Tuning an antibody Fv against a clostridial DUF86 protein

The starting design is an antibody Fv that sits across helices and a connecting loop of its target, a DUF86 domain-containing protein from Clostridia. Every structure and binding outcome here comes from computation, not measurement.

Target: MGPAGTCNYSPRLVQLCPGHFYRLGRVIVTASRIDLVRLTAKISDIEECLGILRGYAGYVDEQFLENAEAVRSARYTFIVLVEAAVNIAMHLCARLLRQAPATYAESFEMLAEHGFLPAELARRLAQMVGFRNLLVHGYEKIDDRRMLKVTREDLGDLELYLAAIREVLAREKGNHGQRR

Starting design: VH: DVQLQESGPSLVKPSQTLSLTCSVTGDSGSRLAWSWIRKFPGNRLEYMGYVNILESTYYNPSLKSRISITRDTSKNQYYLDLNSVTTEDTATYYCANLVRSYWGQGTLVTVSA VL: DIVLTQSPATLSVTPGNSVSLSCRASQSVRSAIHWYQQKSHESPRLLIKYANERVSGIPSRFRGRGRGTRFRLSINSVETEDFGMYFCQQSAQFLATFGGGTKLEIK

Here is the predicted structure of the unmutated complex.
């Protein structure tokens, strides 16, 4: 259910949620443990952010560094990008792993421990959270060259992340349609 | 507080299937991905593959035609099956989670006629 | 596959002296190299994670460094309990791979 129709799922009362069914002798598609609509929207958000940031990666240094609008747009877009990636990771941790990471960075590390991401990818995504935190809380101290370097060198990690997430979604859809 | 114990036969004949079990105890281990890793007599380590809570697997391409890693979540057990073994499959077999650095004690399996 | 090449294969050292072990990756693994010690009849013991992060409880004489394709493990003032096998392992991909190992032995 969306925001207005939040489902109160109880482990003891499997049939409390509207639209969730279990039938003997016939497979009925039940709601996935994960919110596919939400995750698809977050994937689209990430793809849009990557497109914008790749545009800035192609600037020559002065073109970017002397353009306050480009710098501000890149900073905001990176914040949105990382938050969307964290939102996906937190959702998977809660729904598939039934764990609540204490930090945004821990959400990626938890996915690696559970075999959804390679460990180095999770480590680098956690480092992006660190840079996002600097952009949110430590403005005026951020080197604009570092923002430009991130657009040039680190966006491939988000492409790998999306590939891993799409694999998880495909597996969950298959499990959902075959049983439950 | 996660504990791992490999079990299975210590001797397997060539052409047979090597089958091992990893038993995991401790509350935090039931949702982790679990890997199989082997150490050959010359001290070379080889990563074999893993299975995760969604039963998704990853296998070393060099073993892909012969390996199966499965799980029984209700027993918190994880299984390695390696088909068509030869004497070159003689090794100490470990179950492990490399991210958490959990390793079992290992079990030596000898493949010989 | 990412191939890890360790050198030397065997390193003989008098206790009290310092040594350095090499691990070379066939392609960049950035900082995703981990160092293990394995003594006879024991499971591998993680010493250093992510090239330079010493695991809690590991003596400060162990130090890792490197990035990209070239990595080293240094042991300052080798002690008698340090003899054994040392392996590097990469975690840049789902397929973990290990180096061939360096045997550290008493000279």

Numbering is sequential along each chain. Binder residues are marked VH or VL, and unmarked residues belong to the target.

VH covers the stretch from E113 to F116. VH A33 and VH N97 hydrogen-bond to the E113 backbone, VH R100 forms a salt bridge with its side chain, and VH Y50 hydrogen-bonds to the G115 backbone. VL continues along the surface: VL F94 rests against F116, L117 and P118, VL S91 makes a backbone hydrogen bond with E120, and VL E53 pairs with R123. Each step modifies the current lead, initially this design, and is judged against it.

1. Problem: VH R31 hydrogen-bonds to the L96 backbone and lies along L97 and the similarly charged R98. VL R30 forms a salt bridge with D157 while leaning on the positive R124. What happens with VH R31I and VL R30G together?

Solution: The variant is predicted to bind far worse and is discarded. It has no reliable modelled placement. Losing the arginines' polar contacts may outweigh any relief from repulsion, but this step cannot separate the two replacements.

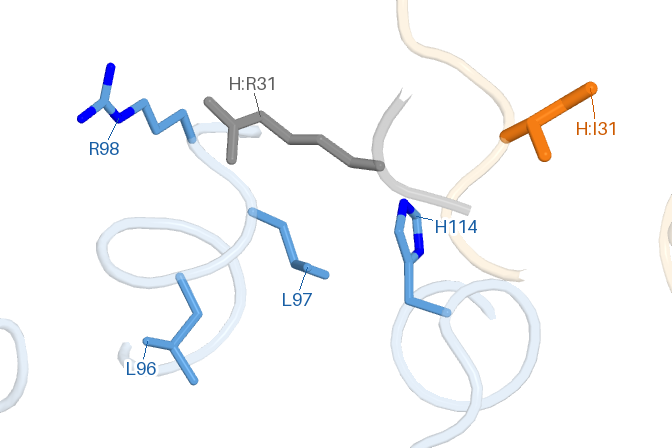
VH R31I, overlaid on the earlier design's pose near L96, L97, R98 and H114, with the old side chain gray, the new one orange and target residues blue. Each close-up shows one of several predicted models, with close polar atoms joined by dashes; a bond that most other predictions lack is treated as absent in the text.

2. Problem: VH L54, in CDR-H2, nestles against the hydrophobic L96 and F116. How does VH L54Y fare?

Solution: Predicted affinity decreases sharply, so leucine stays. The binding mode becomes uncertain. Tyrosine is longer, more rigid and polar at its tip, and may not fit where leucine does.

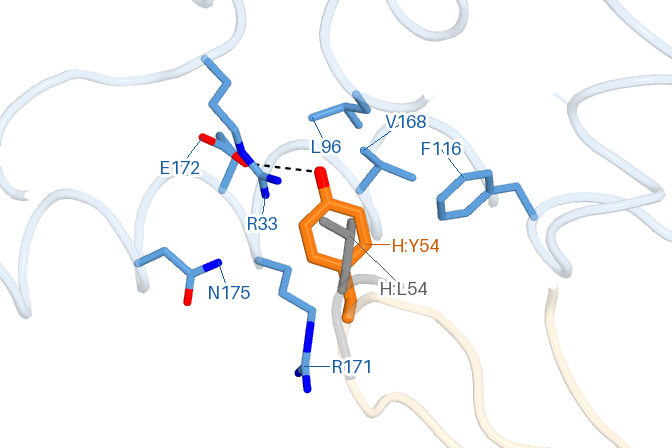
VH L54Y with target residues including L96, F116, V168 and R171.

3. Problem: VL R30 is attracted to D157 but sits against the like charge of R124. What does VL R30L do alone?

Solution: The predicted effect is neutral, and the lead is unchanged. Leucine only grazes E120 and R124. The lost salt bridge and the relieved repulsion may roughly cancel.

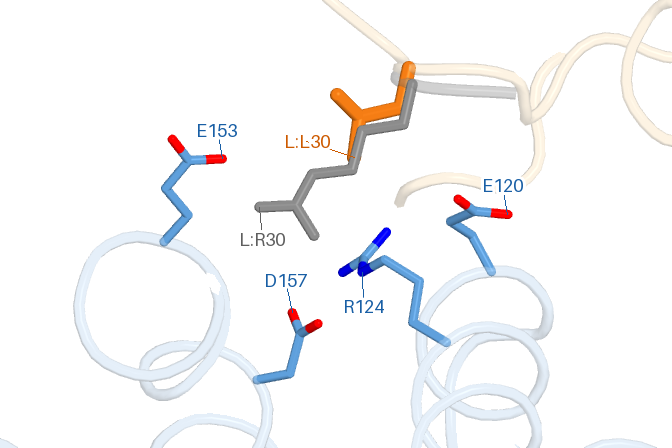
VL R30L with E120, R124, E153 and D157.

4. Problem: VH R31 reaches along L97 and R98 and bonds to the L96 backbone. What follows from VH R31L alone?

Solution: This version is predicted to bind much worse and is dropped. No trustworthy pose emerges, so new contacts cannot be read. Arginine's reach and hydrogen-bonding ability seem to matter more than the nearby positive charge, which could also account for step 1.

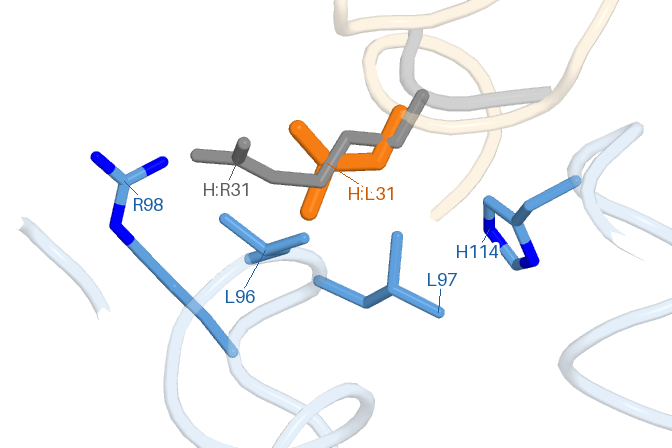
VH R31L with L96, L97, R98 and H114.

5. Problem: VH R100, in CDR-H3, lies against E113 and forms a salt bridge with it, while VL R30 contacts D157 and R124. What is the result of VH R100N with VL R30W?

Solution: The predicted effect is strongly negative, and both arginines remain. The model cannot place this variant with confidence. Short, neutral asparagine cannot reproduce the salt bridge, a plausible cause, though the bulky tryptophan could also contribute.

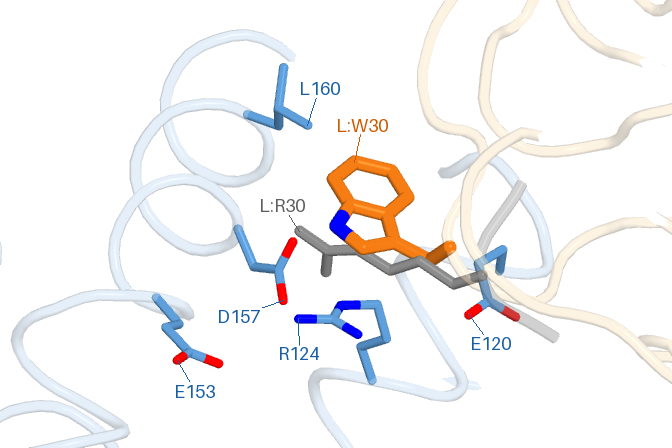
VL R30W with target residues including E120, R124 and D157.

6. Problem: VH S56 brushes R171, and VL S31 makes only slight contact with E120. How do VH S56E and VL S31Y change things?

Solution: Predicted affinity falls steeply, and neither replacement is kept. The pose is too uncertain to interpret. Glutamate could pair with R171 but might be repelled by E167, and tyrosine might crowd E120. Either could be responsible.

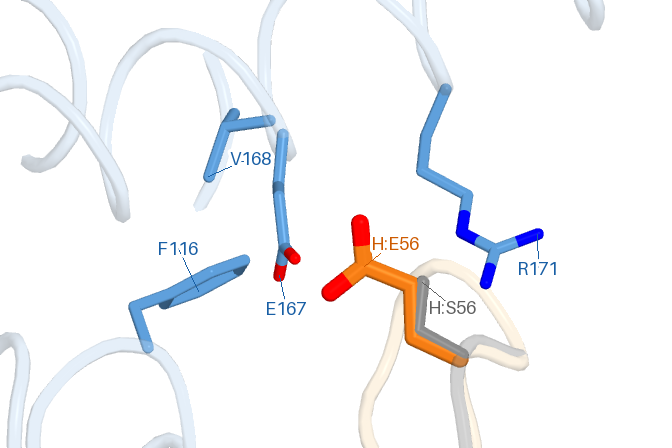
VH S56E with F116, E167, V168 and R171.

7. Problem: VL Q93, in CDR-L3, just reaches P118. What comes of VL Q93G?

Solution: The variant is predicted to bind better and becomes the current lead. Glycine has the same faint contact with P118, so the contacts do not explain the gain. Extra backbone freedom may help the loop settle.

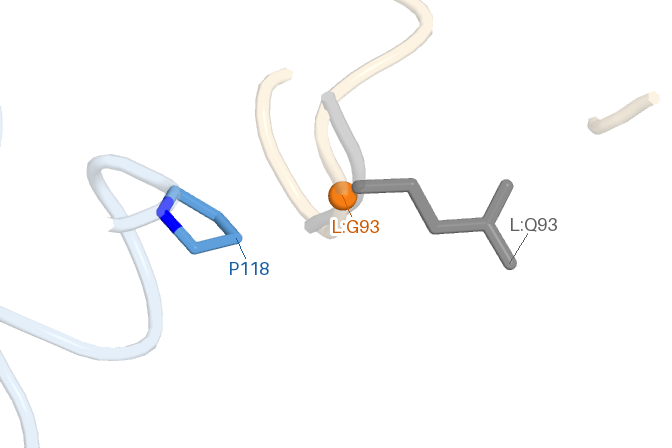
VL Q93G with P118.

8. Problem: VH S56 has only its glancing contact with R171. What about VH S56T?

Solution: Predicted affinity increases, and the replacement joins VL Q93G in the lead. Threonine lightly touches E167 as well as R171. It keeps the hydroxyl and adds a methyl group without adding charge, which may suit a spot near both an acidic and a basic residue, though such light contacts are thin evidence.

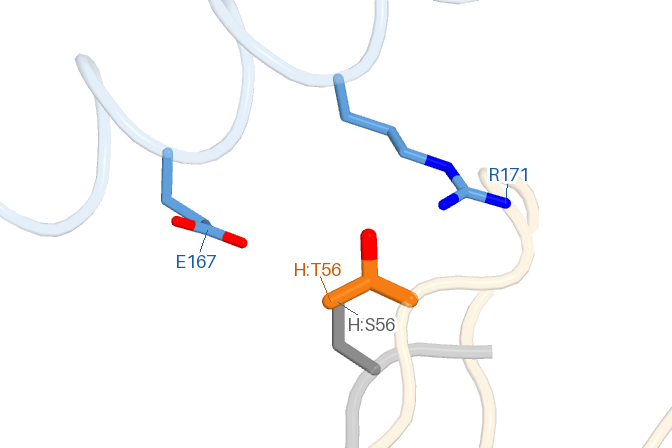
VH S56T with E167 and R171.

9. Problem: VH R31 still meets L96, L97 and R98. How does the current lead respond to VH R31V?

Solution: The predicted effect is negative and large, so arginine is retained. Valine sits against H114 instead, and VH N52 loses its contact with F116. Like isoleucine and leucine, valine is shorter than arginine and has no side-chain hydrogen-bond donor. Giving up the original contacts may also shift the neighbouring CDR-H2 against the target.

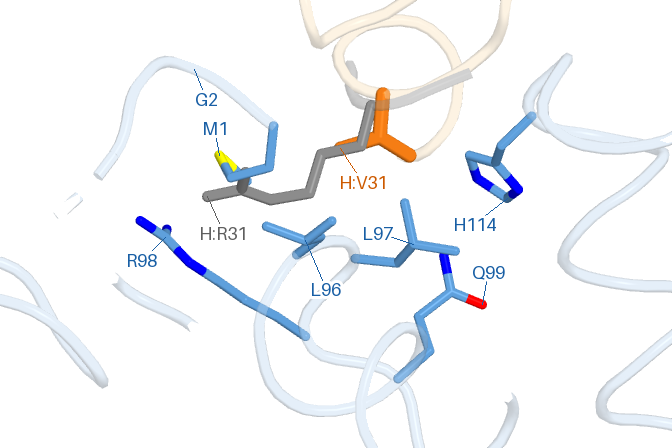
VH R31V with target residues including L96, L97, R98 and H114.

10. Problem: VH E55 skims R171. Does VH E55G make a difference?

Solution: Predicted affinity holds about level, and the lead keeps glutamate. The glycine backbone hydrogen-bonds to R171. That bond needs no side chain, and the acidic group apparently contributes little.

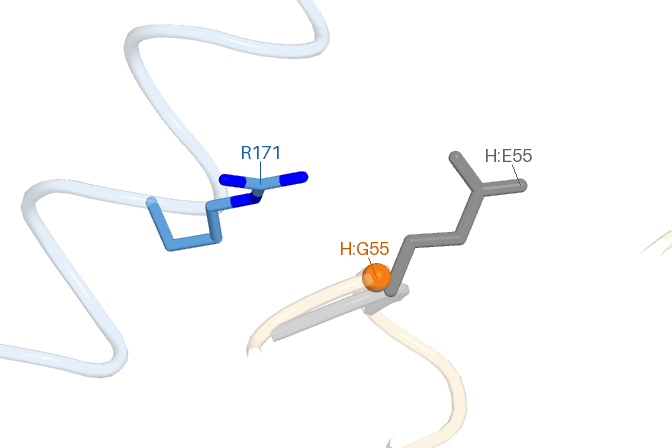
VH E55G with R171.

11. Problem: VL A32 rests against E120, and VL A92 lightly touches P118 and E120. What is the effect of VL A32G/A92F?

Solution: This pair is predicted to bind better, and both replacements enter the lead. VL G32 now only grazes E120, while VL F92 remains in light contact with P118 and E120. The new interactions lie elsewhere: VL R30 lies against E120 and forms a salt bridge with it, and VH V99 meets A112. Shrinking one residue and enlarging the other may reseat the loops, but neither can be credited alone.

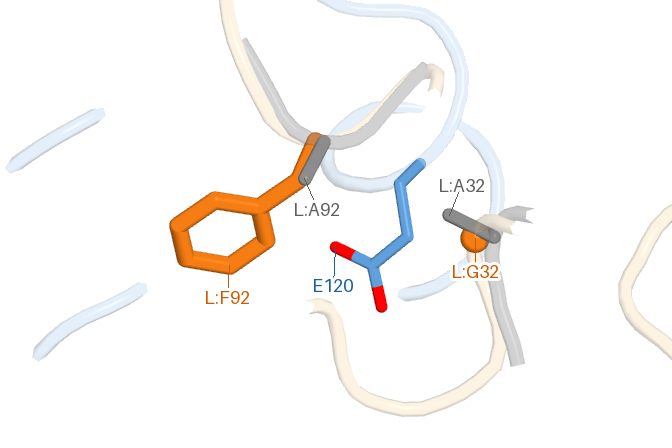
VL A92F and VL A32G with E120.

12. Problem: VH S28, in CDR-H1, has no lasting contact with the target. What does VH S28G bring?

Solution: The predicted effect is negligible, and serine stays. Glycine makes no consistent contact either, suggesting that this position lies outside the interface.

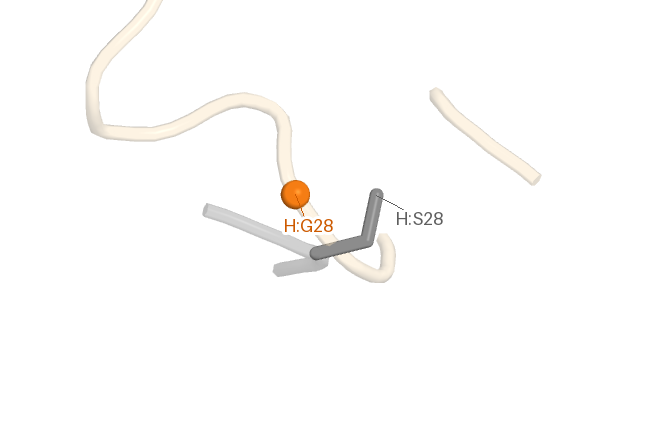
VH S28G, with no target residue close enough to draw.

13. Problem: VL Y50 hydrogen-bonds to the A119 backbone and lies against R123. How does VL Y50W compare?

Solution: It is predicted to bind about as well and is not adopted. Tryptophan covers A119, E120 and R123 but lacks the hydrogen bond. VL F92 closes in on E120, while VH V99 loses A112. Broader packing probably just offsets the losses.

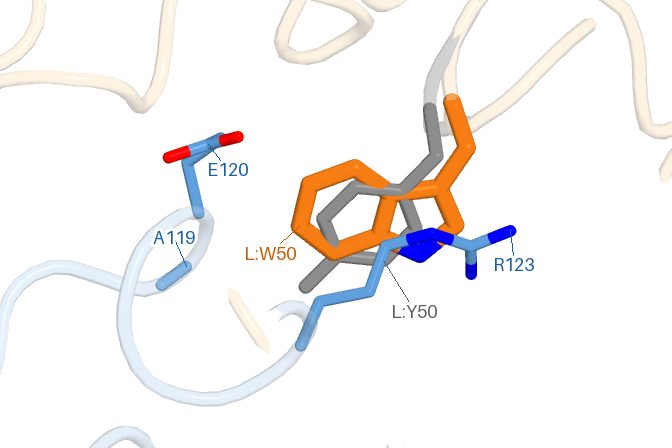
VL Y50W with A119, E120 and R123.

14. Problem: VL R30 now forms salt bridges with E120 and D157, still beside the positive R124. What happens with VL R30G alone?

Solution: Predicted affinity is essentially unchanged, so the lead stands. Glycine scarcely reaches E120, but VL S31 and the VL G32 backbone gain hydrogen bonds to that residue. These bonds and the relieved repulsion may compensate for the salt bridges. This also points toward VH R31I as the trouble in step 1, although the surrounding sequence differs.

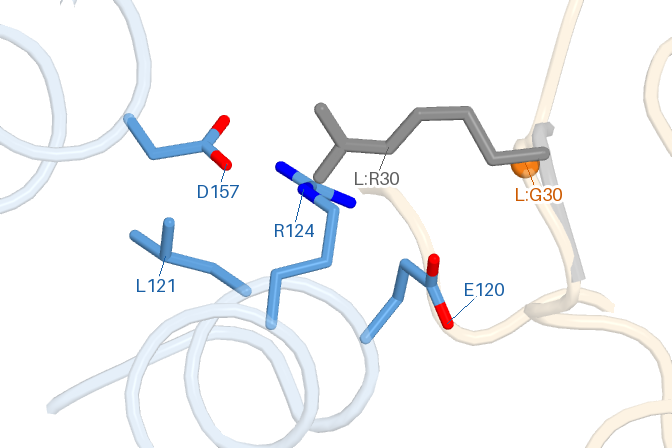
VL R30G with E120, L121, R124 and D157.

The best design comes from step 11 and carries VH S56T and VL A32G/A92F/Q93G. It is predicted to bind far better than the start, with a confidently modelled interface.

Final design: VH: DVQLQESGPSLVKPSQTLSLTCSVTGDSGSRLAWSWIRKFPGNRLEYMGYVNILETTYYNPSLKSRISITRDTSKNQYYLDLNSVTTEDTATYYCANLVRSYWGQGTLVTVSA VL: DIVLTQSPATLSVTPGNSVSLSCRASQSVRSGIHWYQQKSHESPRLLIKYANERVSGIPSRFRGRGRGTRFRLSINSVETEDFGMYFCQQSFGFLATFGGGTKLEIK

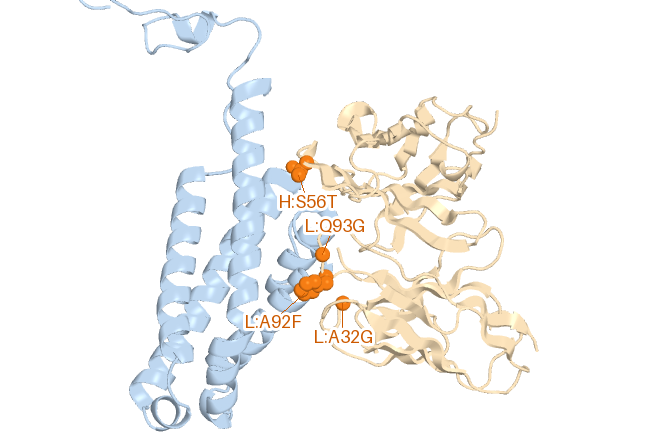
The final complex, with the target pale blue, the binder pale orange and side chains that differ from the start as orange spheres.

The predictions favor a binder centred on the target's E113 to R123 stretch. VH A33, VH N97, VH Y50, VL Y50 and VL S91 hydrogen-bond to its backbone, while VH L32, VH V99 and VL F94 supply nonpolar packing. Charged partners meet E113 (VH R100) and R123 (VL E53), though neither is tested alone.

They also favor arginine at VH 31, along L97 and R98, even though its bond to L96 is absent from the final model, and leucine at VH 54, which ends up against F116, V168 and R171. Shorter aliphatic residues at the first position and tyrosine at the second are the clearest things to avoid. The pairs VH R100N with VL R30W and VH S56E with VL S31Y are also disfavored.

The predicted gains come from lightly contacting positions: threonine at VH 56, glycine at VL 93, and glycine at VL 32 together with phenylalanine at VL 92. There is more freedom at VH 28 and VH 55, which accept glycine, at VL 30, which accepts leucine or glycine, and at VL 50, where either tyrosine or tryptophan serves.